The target is a response regulator from Bradyrhizobium.

Target sequence: MAHTLNIISVVCDDQSVREPLMDMIIAAGCVAELFRSADEFLSSKSDIRTSCLIADMQLTSASGLDLYEQLIASGKTIPTILLVAGPDDDNRARALQAGVSQVLRKPFDKGELLACIKSTFKDRKTIRGRP

Starting antibody Fv, numbered sequentially along each chain: VH: EVQLVESGGGLMRPGGSLKLSCAASGFTFSKFRMSWVRQTPEKRLEWVAYISARGSVSYYADTEKGRFTISRDNAKNTLYLQLSSLKIEDTAMYYCVREEFFKRILDYWGQGTSVTVSS VL: DIKMTQSPSSMYASLGERVTFTCKASQDIDDRLSWFQQRPGKSPKTLIYRANTLKDGVPSRFSGSGSGQDYSLTISSLEYEDMGVYFCLQSYYITYTFGGGTKLELK

The predicted pose of the binder on its target:
Amino acid sequence: MAHTLNIISVVCDDQSVREPLMDMIIAAGCVAELFRSADEFLSSKSDIRTSCLIADMQLTSASGLDLYEQLIASGKTIPTILLVAGPDDDNRARALQAGVSQVLRKPFDKGELLACIKSTFKDRKTIRGRP
Amino acid sequence: EVQLVESGGGLMRPGGSLKLSCAASGFTFSKFRMSWVRQTPEKRLEWVAYISARGSVSYYADTEKGRFTISRDNAKNTLYLQLSSLKIEDTAMYYCVREEFFKRILDYWGQGTSVTVSS
Amino acid sequence: DIKMTQSPSSMYASLGERVTFTCKASQDIDDRLSWFQQRPGKSPKTLIYRANTLKDGVPSRFSGSGSGQDYSLTISSLEYEDMGVYFCLQSYYITYTFGGGTKLELK
Repeated sequence: MAHTLNIISVVCDDQSVREPLMDMIIAAGCVAELFRSADEFLSSKSDIRTSCLIADMQLTSASGLDLYEQLIASGKTIPTILLVAGPDDDNRARALQAGVSQVLRKPFDKGELLACIKSTFKDRKTIRGRP
Repeated sequence: EVQLVESGGGLMRPGGSLKLSCAASGFTFSKFRMSWVRQTPEKRLEWVAYISARGSVSYYADTEKGRFTISRDNAKNTLYLQLSSLKIEDTAMYYCVREEFFKRILDYWGQGTSVTVSS
Repeated sequence: DIKMTQSPSSMYASLGERVTFTCKASQDIDDRLSWFQQRPGKSPKTLIYRANTLKDGVPSRFSGSGSGQDYSLTISSLEYEDMGVYFCLQSYYITYTFGGGTKLELK
């Protein structure tokens, strides 16, 4: 029986972050889709097929939290991991209160990322039975 | 129809404070990113700030750092701009502007509220 | 901060003429450029977004072009209601920047 492939979409304008993330996602047995901007992600229609969104808090013309809020406003409930830089406790709390699944501080190691992905897919599996 | 109605402008002295309001109607306010844009007496347009659809993040022009606060109350369909430590160069018509995020378009403008700062 | 330079700062033109305004960004803005019209005594009105897409209800005599750092707005046949000031805006970066405007007057 073929495995169910989970698509993880990465929205980040820094190639030095995107490419290692792709490697980690593939190593976790998922499909990685990479986007340089929120606009590129939304234009590709990947939001329909994305199992988990990893978005940088700092994007060129918006924040990753802006993108998340807009997805919610459009009726799309994609489990989301936000990447933040430095000590950003206020933005972390704000993101979690807004419904973001996890906030991951850069720099992070592979184990931290995989734990976030695993936790996020656990939550998705609890709502998987919906029509 | 989309309507944006600004209020709260007036004549102020330097160092004063003022809170502008924008009442929104004719659309689902909580779906849209909102901006304040001002027009100086020299007729230049200056973007002041925007706030995300649910209010979780906001960004400001560098010249307004620390003096202005954008906020929104989605239950009241109202956008706010708190102006503090006013300067003569803050004299302008202040516009409330709606942004459609997916299209990256500032698509509706209010009629503006006037702020004059003079000694 | 990114600088937006509009040219010319003002111009005179006759009804029926083809007019073109330019807007130059100090860095690549990836087509995140909008054009606005402000008629005398009125609020600004959006004409074009994403460099070349007309907002619904804008007459087809308006068109936008360009890419990268260099953008243009063209009115193919000037009409009386087209008098006013035209502004460009970049929305590629997290902080937005308007150009200085181009004033269009009848000859």

All structures here are computed, and each effect comes from a model's assessment of the interface rather than from measurement.

Q: What does heavy V57T, in CDR-H2, do to the starting design?

A: It is predicted to destabilize the complex greatly. Heavy V57 rests against target L65, and with threonine the model finds no convincing bound arrangement. Trading a methyl for a hydroxyl makes this spot less greasy, but that alone hardly explains so large a loss. The start remains the working design.

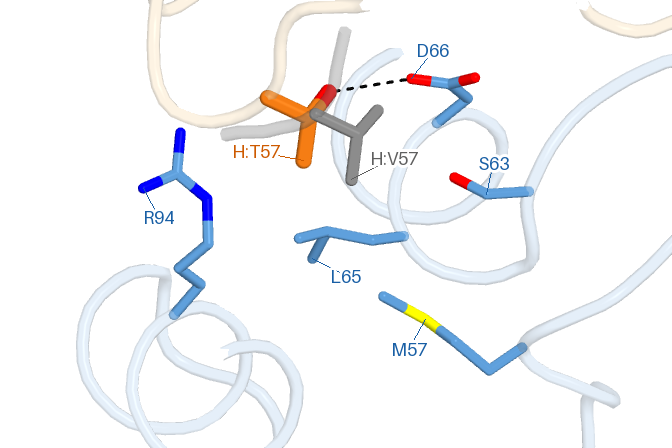
Heavy V57T near target M57, S63, L65, D66 and R94, with the old side chain gray, the new one orange and target residues blue. Here and below, any dashes link polar atoms that lie close in one sampled model; the description keeps to bonds found in a majority of the models.

Q: How does heavy F101L, in CDR-H3, fare?

A: This substitution is expected to hurt badly and is dropped. The phenylalanine lies against target A38, L42, A62, L67 and Q70, a mostly nonpolar patch, while the leucine variant cannot be placed reliably. Leucine is hydrophobic too, so the patch probably needs the reach and flat face of the ring.

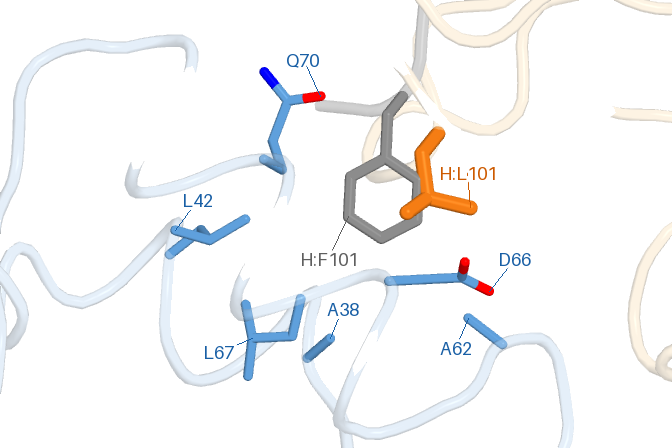
Heavy F101L among target A38, L42, A62, D66, L67 and Q70.

Q: What follows from heavy S52Y, in CDR-H2?

A: Strong destabilization is predicted, so serine stays. Heavy S52 sits against target D66 and hydrogen-bonds to E69, whereas tyrosine leaves the binding mode uncertain. Its hydroxyl lies at the far end of a bulky ring, probably too far out to make the same bond.

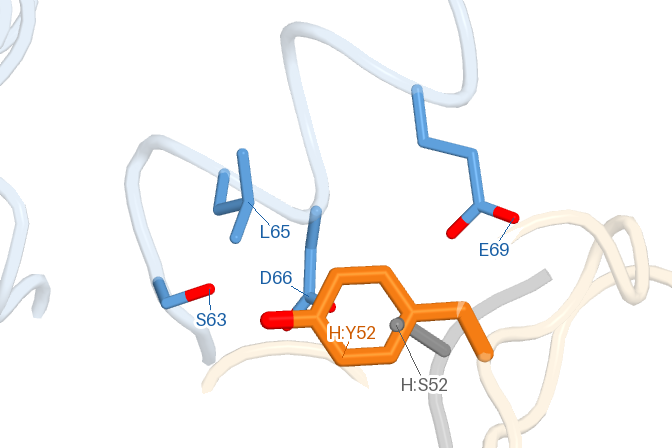
Heavy S52Y beside target S63, L65, D66 and E69.

Q: And heavy G55V, in the same loop?

A: Valine is expected to hurt severely and is not kept. Heavy G55 only grazes target E69, yet replacing it leaves no dependable model of the complex. Glycine can adopt backbone angles that branched residues resist, so it may be shaping the loop for its neighbors.

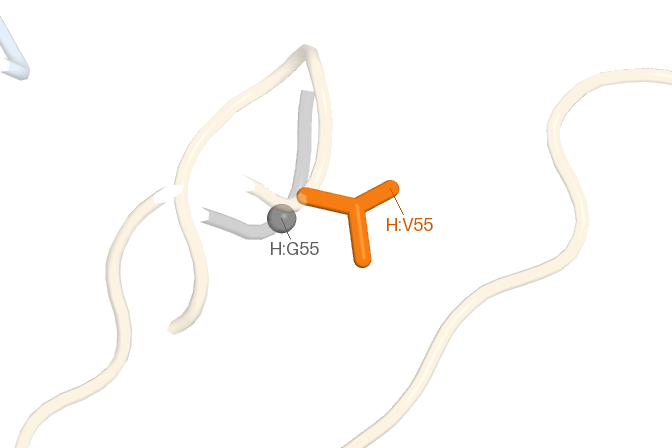
Heavy G55V, with no target residue close enough to be drawn.

Q: What happens with heavy S52A?

A: It is predicted to destabilize the complex, though less than tyrosine does. Again no trustworthy arrangement emerges. Alanine should fit wherever serine does but cannot donate a side-chain hydrogen bond to target E69. Together, the two variants suggest that this site wants a small residue with a hydroxyl, and S52 stays.

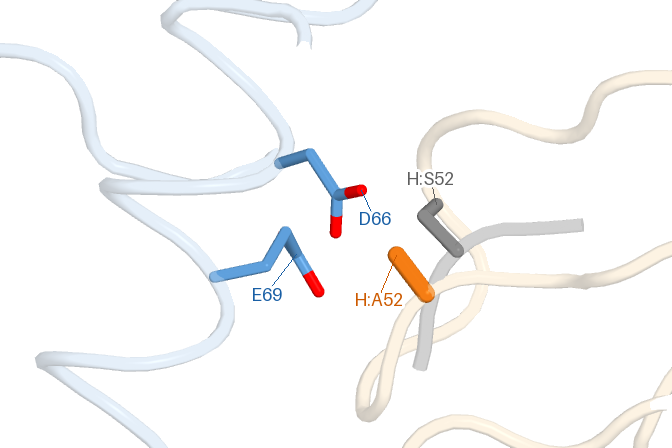
Heavy S52A next to target D66 and E69.

Q: What is the effect of heavy F102A, in CDR-H3?

A: The substitution is predicted to stabilize the complex greatly, and this variant becomes the working design. Phenylalanine leans on target L42 and Q70. Alanine keeps the L42 contact, gives up Q70 and hydrogen-bonds through its backbone to S43. Meanwhile, light R32 gains a hydrogen bond to target S37, and light R50 a salt bridge to target D39. Removing the ring may let both chains settle more snugly against the target.

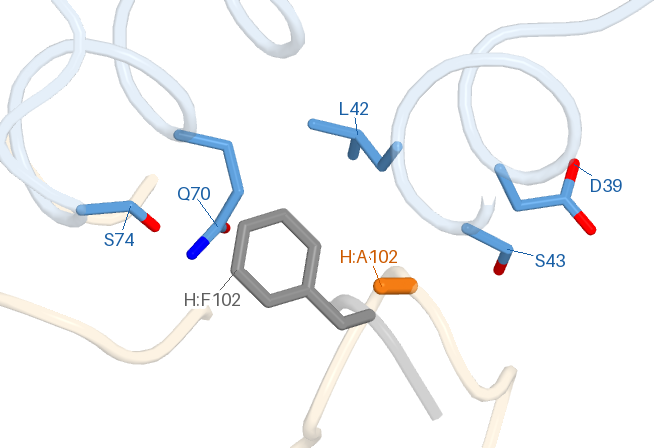
Heavy F102A with target D39, L42, S43, Q70 and S74.

Q: On that background, what does heavy R54L do in CDR-H2?

A: Leucine is expected to help, and it joins the working design. Like arginine, it touches target E69 and I72 and makes a backbone hydrogen bond to E69. It also reaches A73, although heavy S56 loses its packing against E69. The arginine shows no salt bridge here, so a nonpolar side chain plausibly suits I72 and A73 better at little cost.

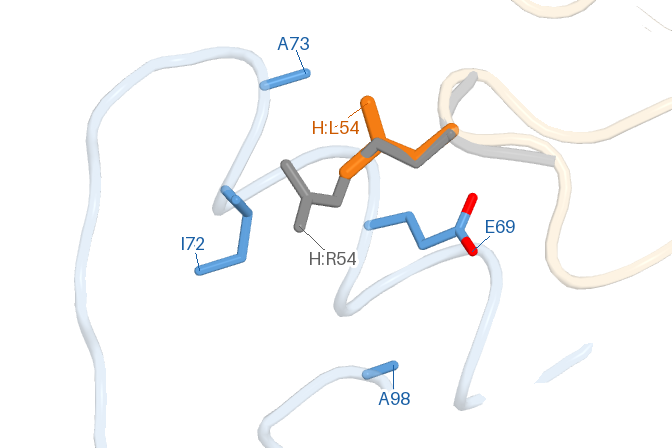
Heavy R54L facing target E69, I72, A73 and A98.

Q: How does heavy R33G/S56T, spanning CDR-H1 and CDR-H2, compare?

A: The pair is expected to hurt a great deal and is set aside. Glycine removes the salt bridge from heavy R33 to target D66, and heavy R104 also loses its salt bridge to target D39. Threonine keeps serine's hydrogen bonds to target E69 and adds packing there. The lost charge pairs are the likelier cause, but neither substitution is tested alone.

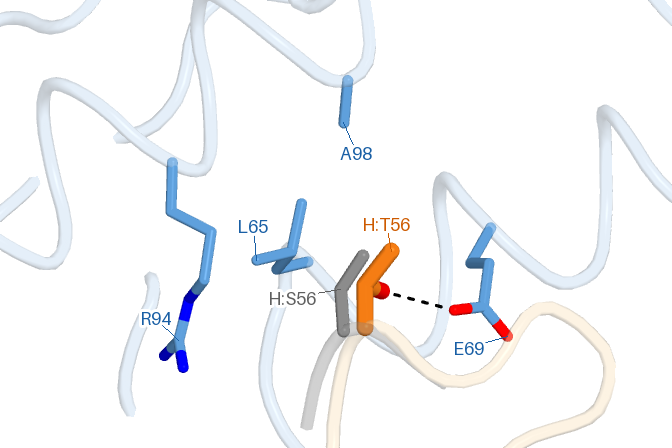
Heavy S56T near target L65, E69, R94 and A98.

Q: What about heavy G55Y?

A: A large destabilization is predicted, and glycine is retained. In the working design, the backbone of heavy G55 hydrogen-bonds to target E69, but with tyrosine the model cannot settle on a placement. As with valine, a side chain here may distort or crowd the turn.

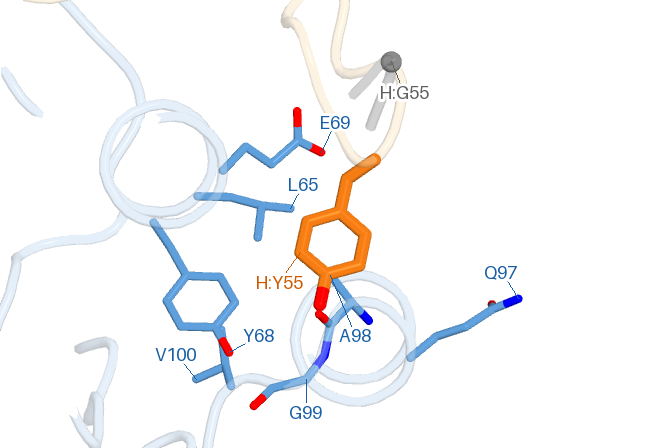
Heavy G55Y, laid onto the earlier design's pose, with target L65, Y68, E69, Q97, A98, G99 and V100.

Q: What comes of light R32S/Y93D, in CDR-L1 and CDR-L3?

A: Together they are predicted to destabilize the complex sharply, so neither is kept. Light R32 bonds to target S37 and pairs with D39, while serine holds no lasting contact. Light Y93 lies against target T60, while aspartate only brushes T60 and S61. The salt bridge from light R50 to target D39 disappears too. Shifting toward negative charge probably suits this acidic site poorly, though the blame cannot be divided.

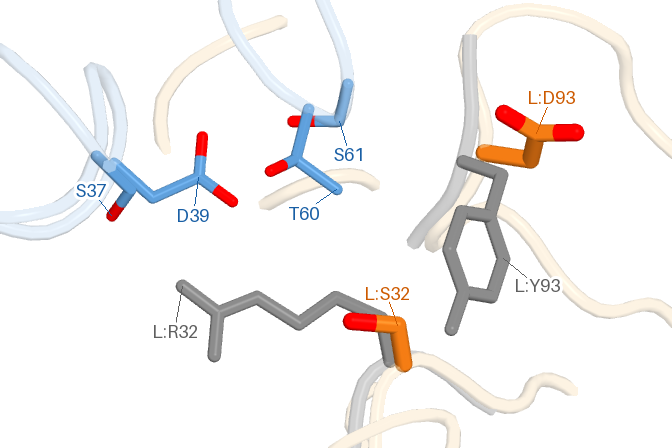
Light R32S/Y93D with target S37, D39, T60 and S61.

Q: How does heavy G55R/A102Y turn out?

A: It is expected to hurt heavily, leaving the working design unchanged. Arginine loses the backbone hydrogen bond that glycine makes to target E69 and hardly meets that residue. Tyrosine touches target L42, as alanine does. Either substitution could be responsible, since other replacements of heavy G55 fare badly and alanine already outperforms a ring at heavy 102.

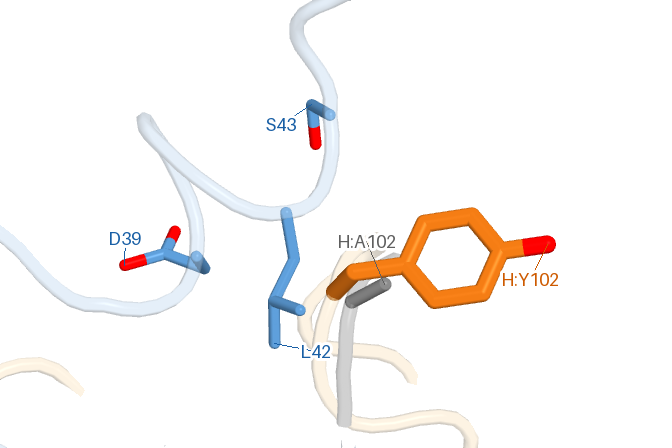
Heavy A102Y beside target D39, L42 and S43.

Q: What does light S91A, in CDR-L3, do?

A: No real change is predicted, and serine stays. It only skims target S61, and alanine makes no consistent contact, so the hydroxyl seems to contribute little.

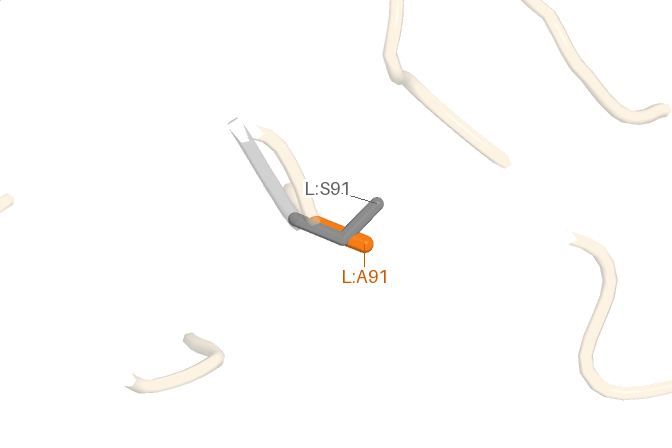
Light S91A, with no target residue near enough to be drawn.

Q: And light D30E, in CDR-L1?

A: It is expected to be about neutral and is not adopted. Aspartate has no steady partner on the target in this design, and the longer glutamate just reaches target R36. The charges are complementary, but such a glancing contact apparently adds little.

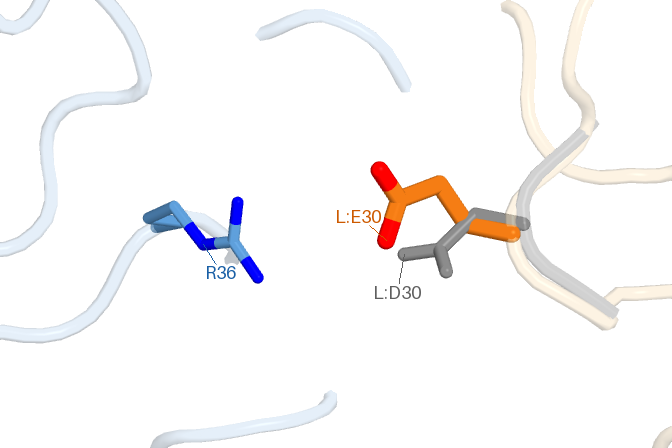
Light D30E near target R36.

Q: What is the result of light Y92V, in CDR-L3?

A: Valine is predicted to destabilize the complex greatly, so tyrosine remains. Light Y92 lies against target T60, whereas valine makes only faint contact with T60 and S61. Light I94 loses its backbone-to-backbone hydrogen bond with T60, and light R32 its bond to target S37. A new bond from heavy Y50 to target D66 does not compensate. The ring may brace the light chain against these target loops.

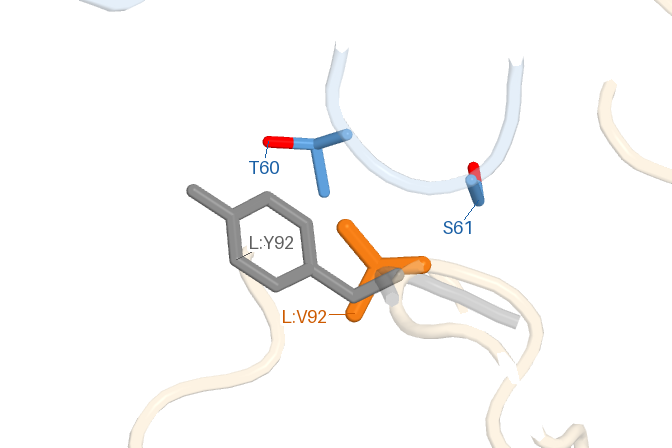
Light Y92V beside target T60 and S61.

Q: How does heavy S56L/V57T fare?

A: The pair is expected to help and becomes the working design. Leucine gives up serine's side-chain hydrogen bond to target E69 but keeps the backbone one, adds a backbone bond to R94, and nestles against L65 and E69. Threonine touches target L65, as valine does. Elsewhere, the backbone of light Y92 gains a bond to target S61, and that of heavy K31 loses one to target Q70.

V57T alone is strongly unfavorable in the starting design, so its effect may depend on its surroundings. Leucine could supply nonpolar cover for target L65, but without a test of S56L alone, the credit belongs to the pair.

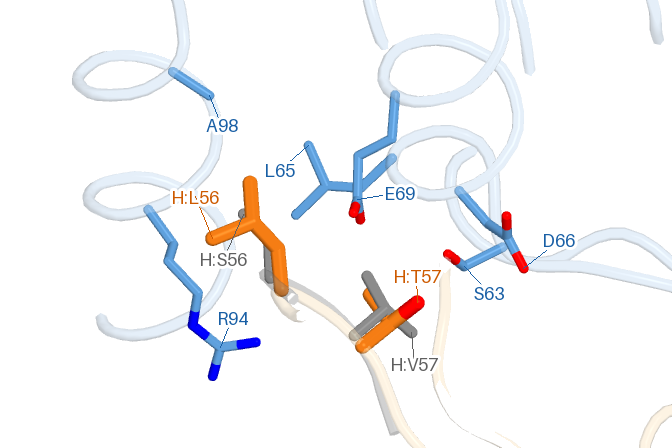
Heavy S56L/V57T with target S63, L65, D66, E69, R94 and A98.

Q: What happens with heavy R33H plus light Y93H?

A: The prediction is severe destabilization, and both are discarded. Heavy R33 pairs with target D66 and light Y93 rests on target T60, but the variant yields no credible bound structure. Histidine is shorter than arginine and mostly uncharged, so it probably cannot sustain the salt bridge. The two effects are not separated.

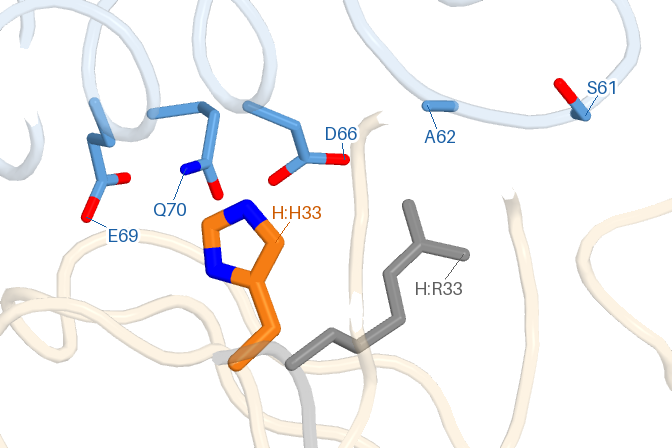
Heavy R33H near target S61, A62, D66, E69 and Q70.

The best design overall carries heavy R54L/S56L/V57T/F102A. It is predicted to form a much more stable complex than the start, with a confidently modelled interface.

Final sequence: VH: EVQLVESGGGLMRPGGSLKLSCAASGFTFSKFRMSWVRQTPEKRLEWVAYISALGLTSYYADTEKGRFTISRDNAKNTLYLQLSSLKIEDTAMYYCVREEFAKRILDYWGQGTSVTVSS VL: DIKMTQSPSSMYASLGERVTFTCKASQDIDDRLSWFQQRPGKSPKTLIYRANTLKDGVPSRFSGSGSGQDYSLTISSLEYEDMGVYFCLQSYYITYTFGGGTKLELK

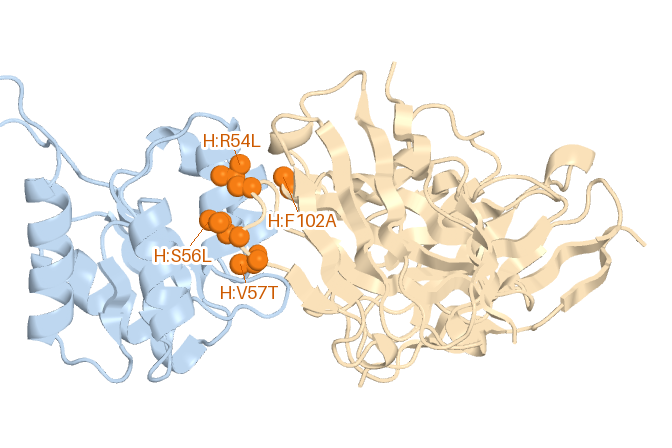
The whole final complex, with the target pale blue, the binder pale orange and side chains that differ from the start as orange spheres.

For this target, the predictions favor positive charge opposite its aspartates: heavy R33 at D66, and light R32 and R50 at D39. They favor a phenylalanine at heavy 101 over target A38, L42 and A62, with a small alanine beside it at heavy 102.

Around target E69, they favor a short hydroxyl at heavy 52, glycine at heavy 55 and backbone hydrogen bonds from that loop. Leucine suits heavy 54, near target I72, and heavy L56 with T57 suits target L65. At target T60 and S61, light Y92 appears to support the backbone pairing, with light Y93 alongside. Light 30 and 91 tolerate the conservative changes tried.

The predictions argue against side chains at heavy 55, rings at heavy 52 or 102, smaller residues at heavy 101 or light 92, V57T on its own, and combinations that remove heavy R33 or light R32.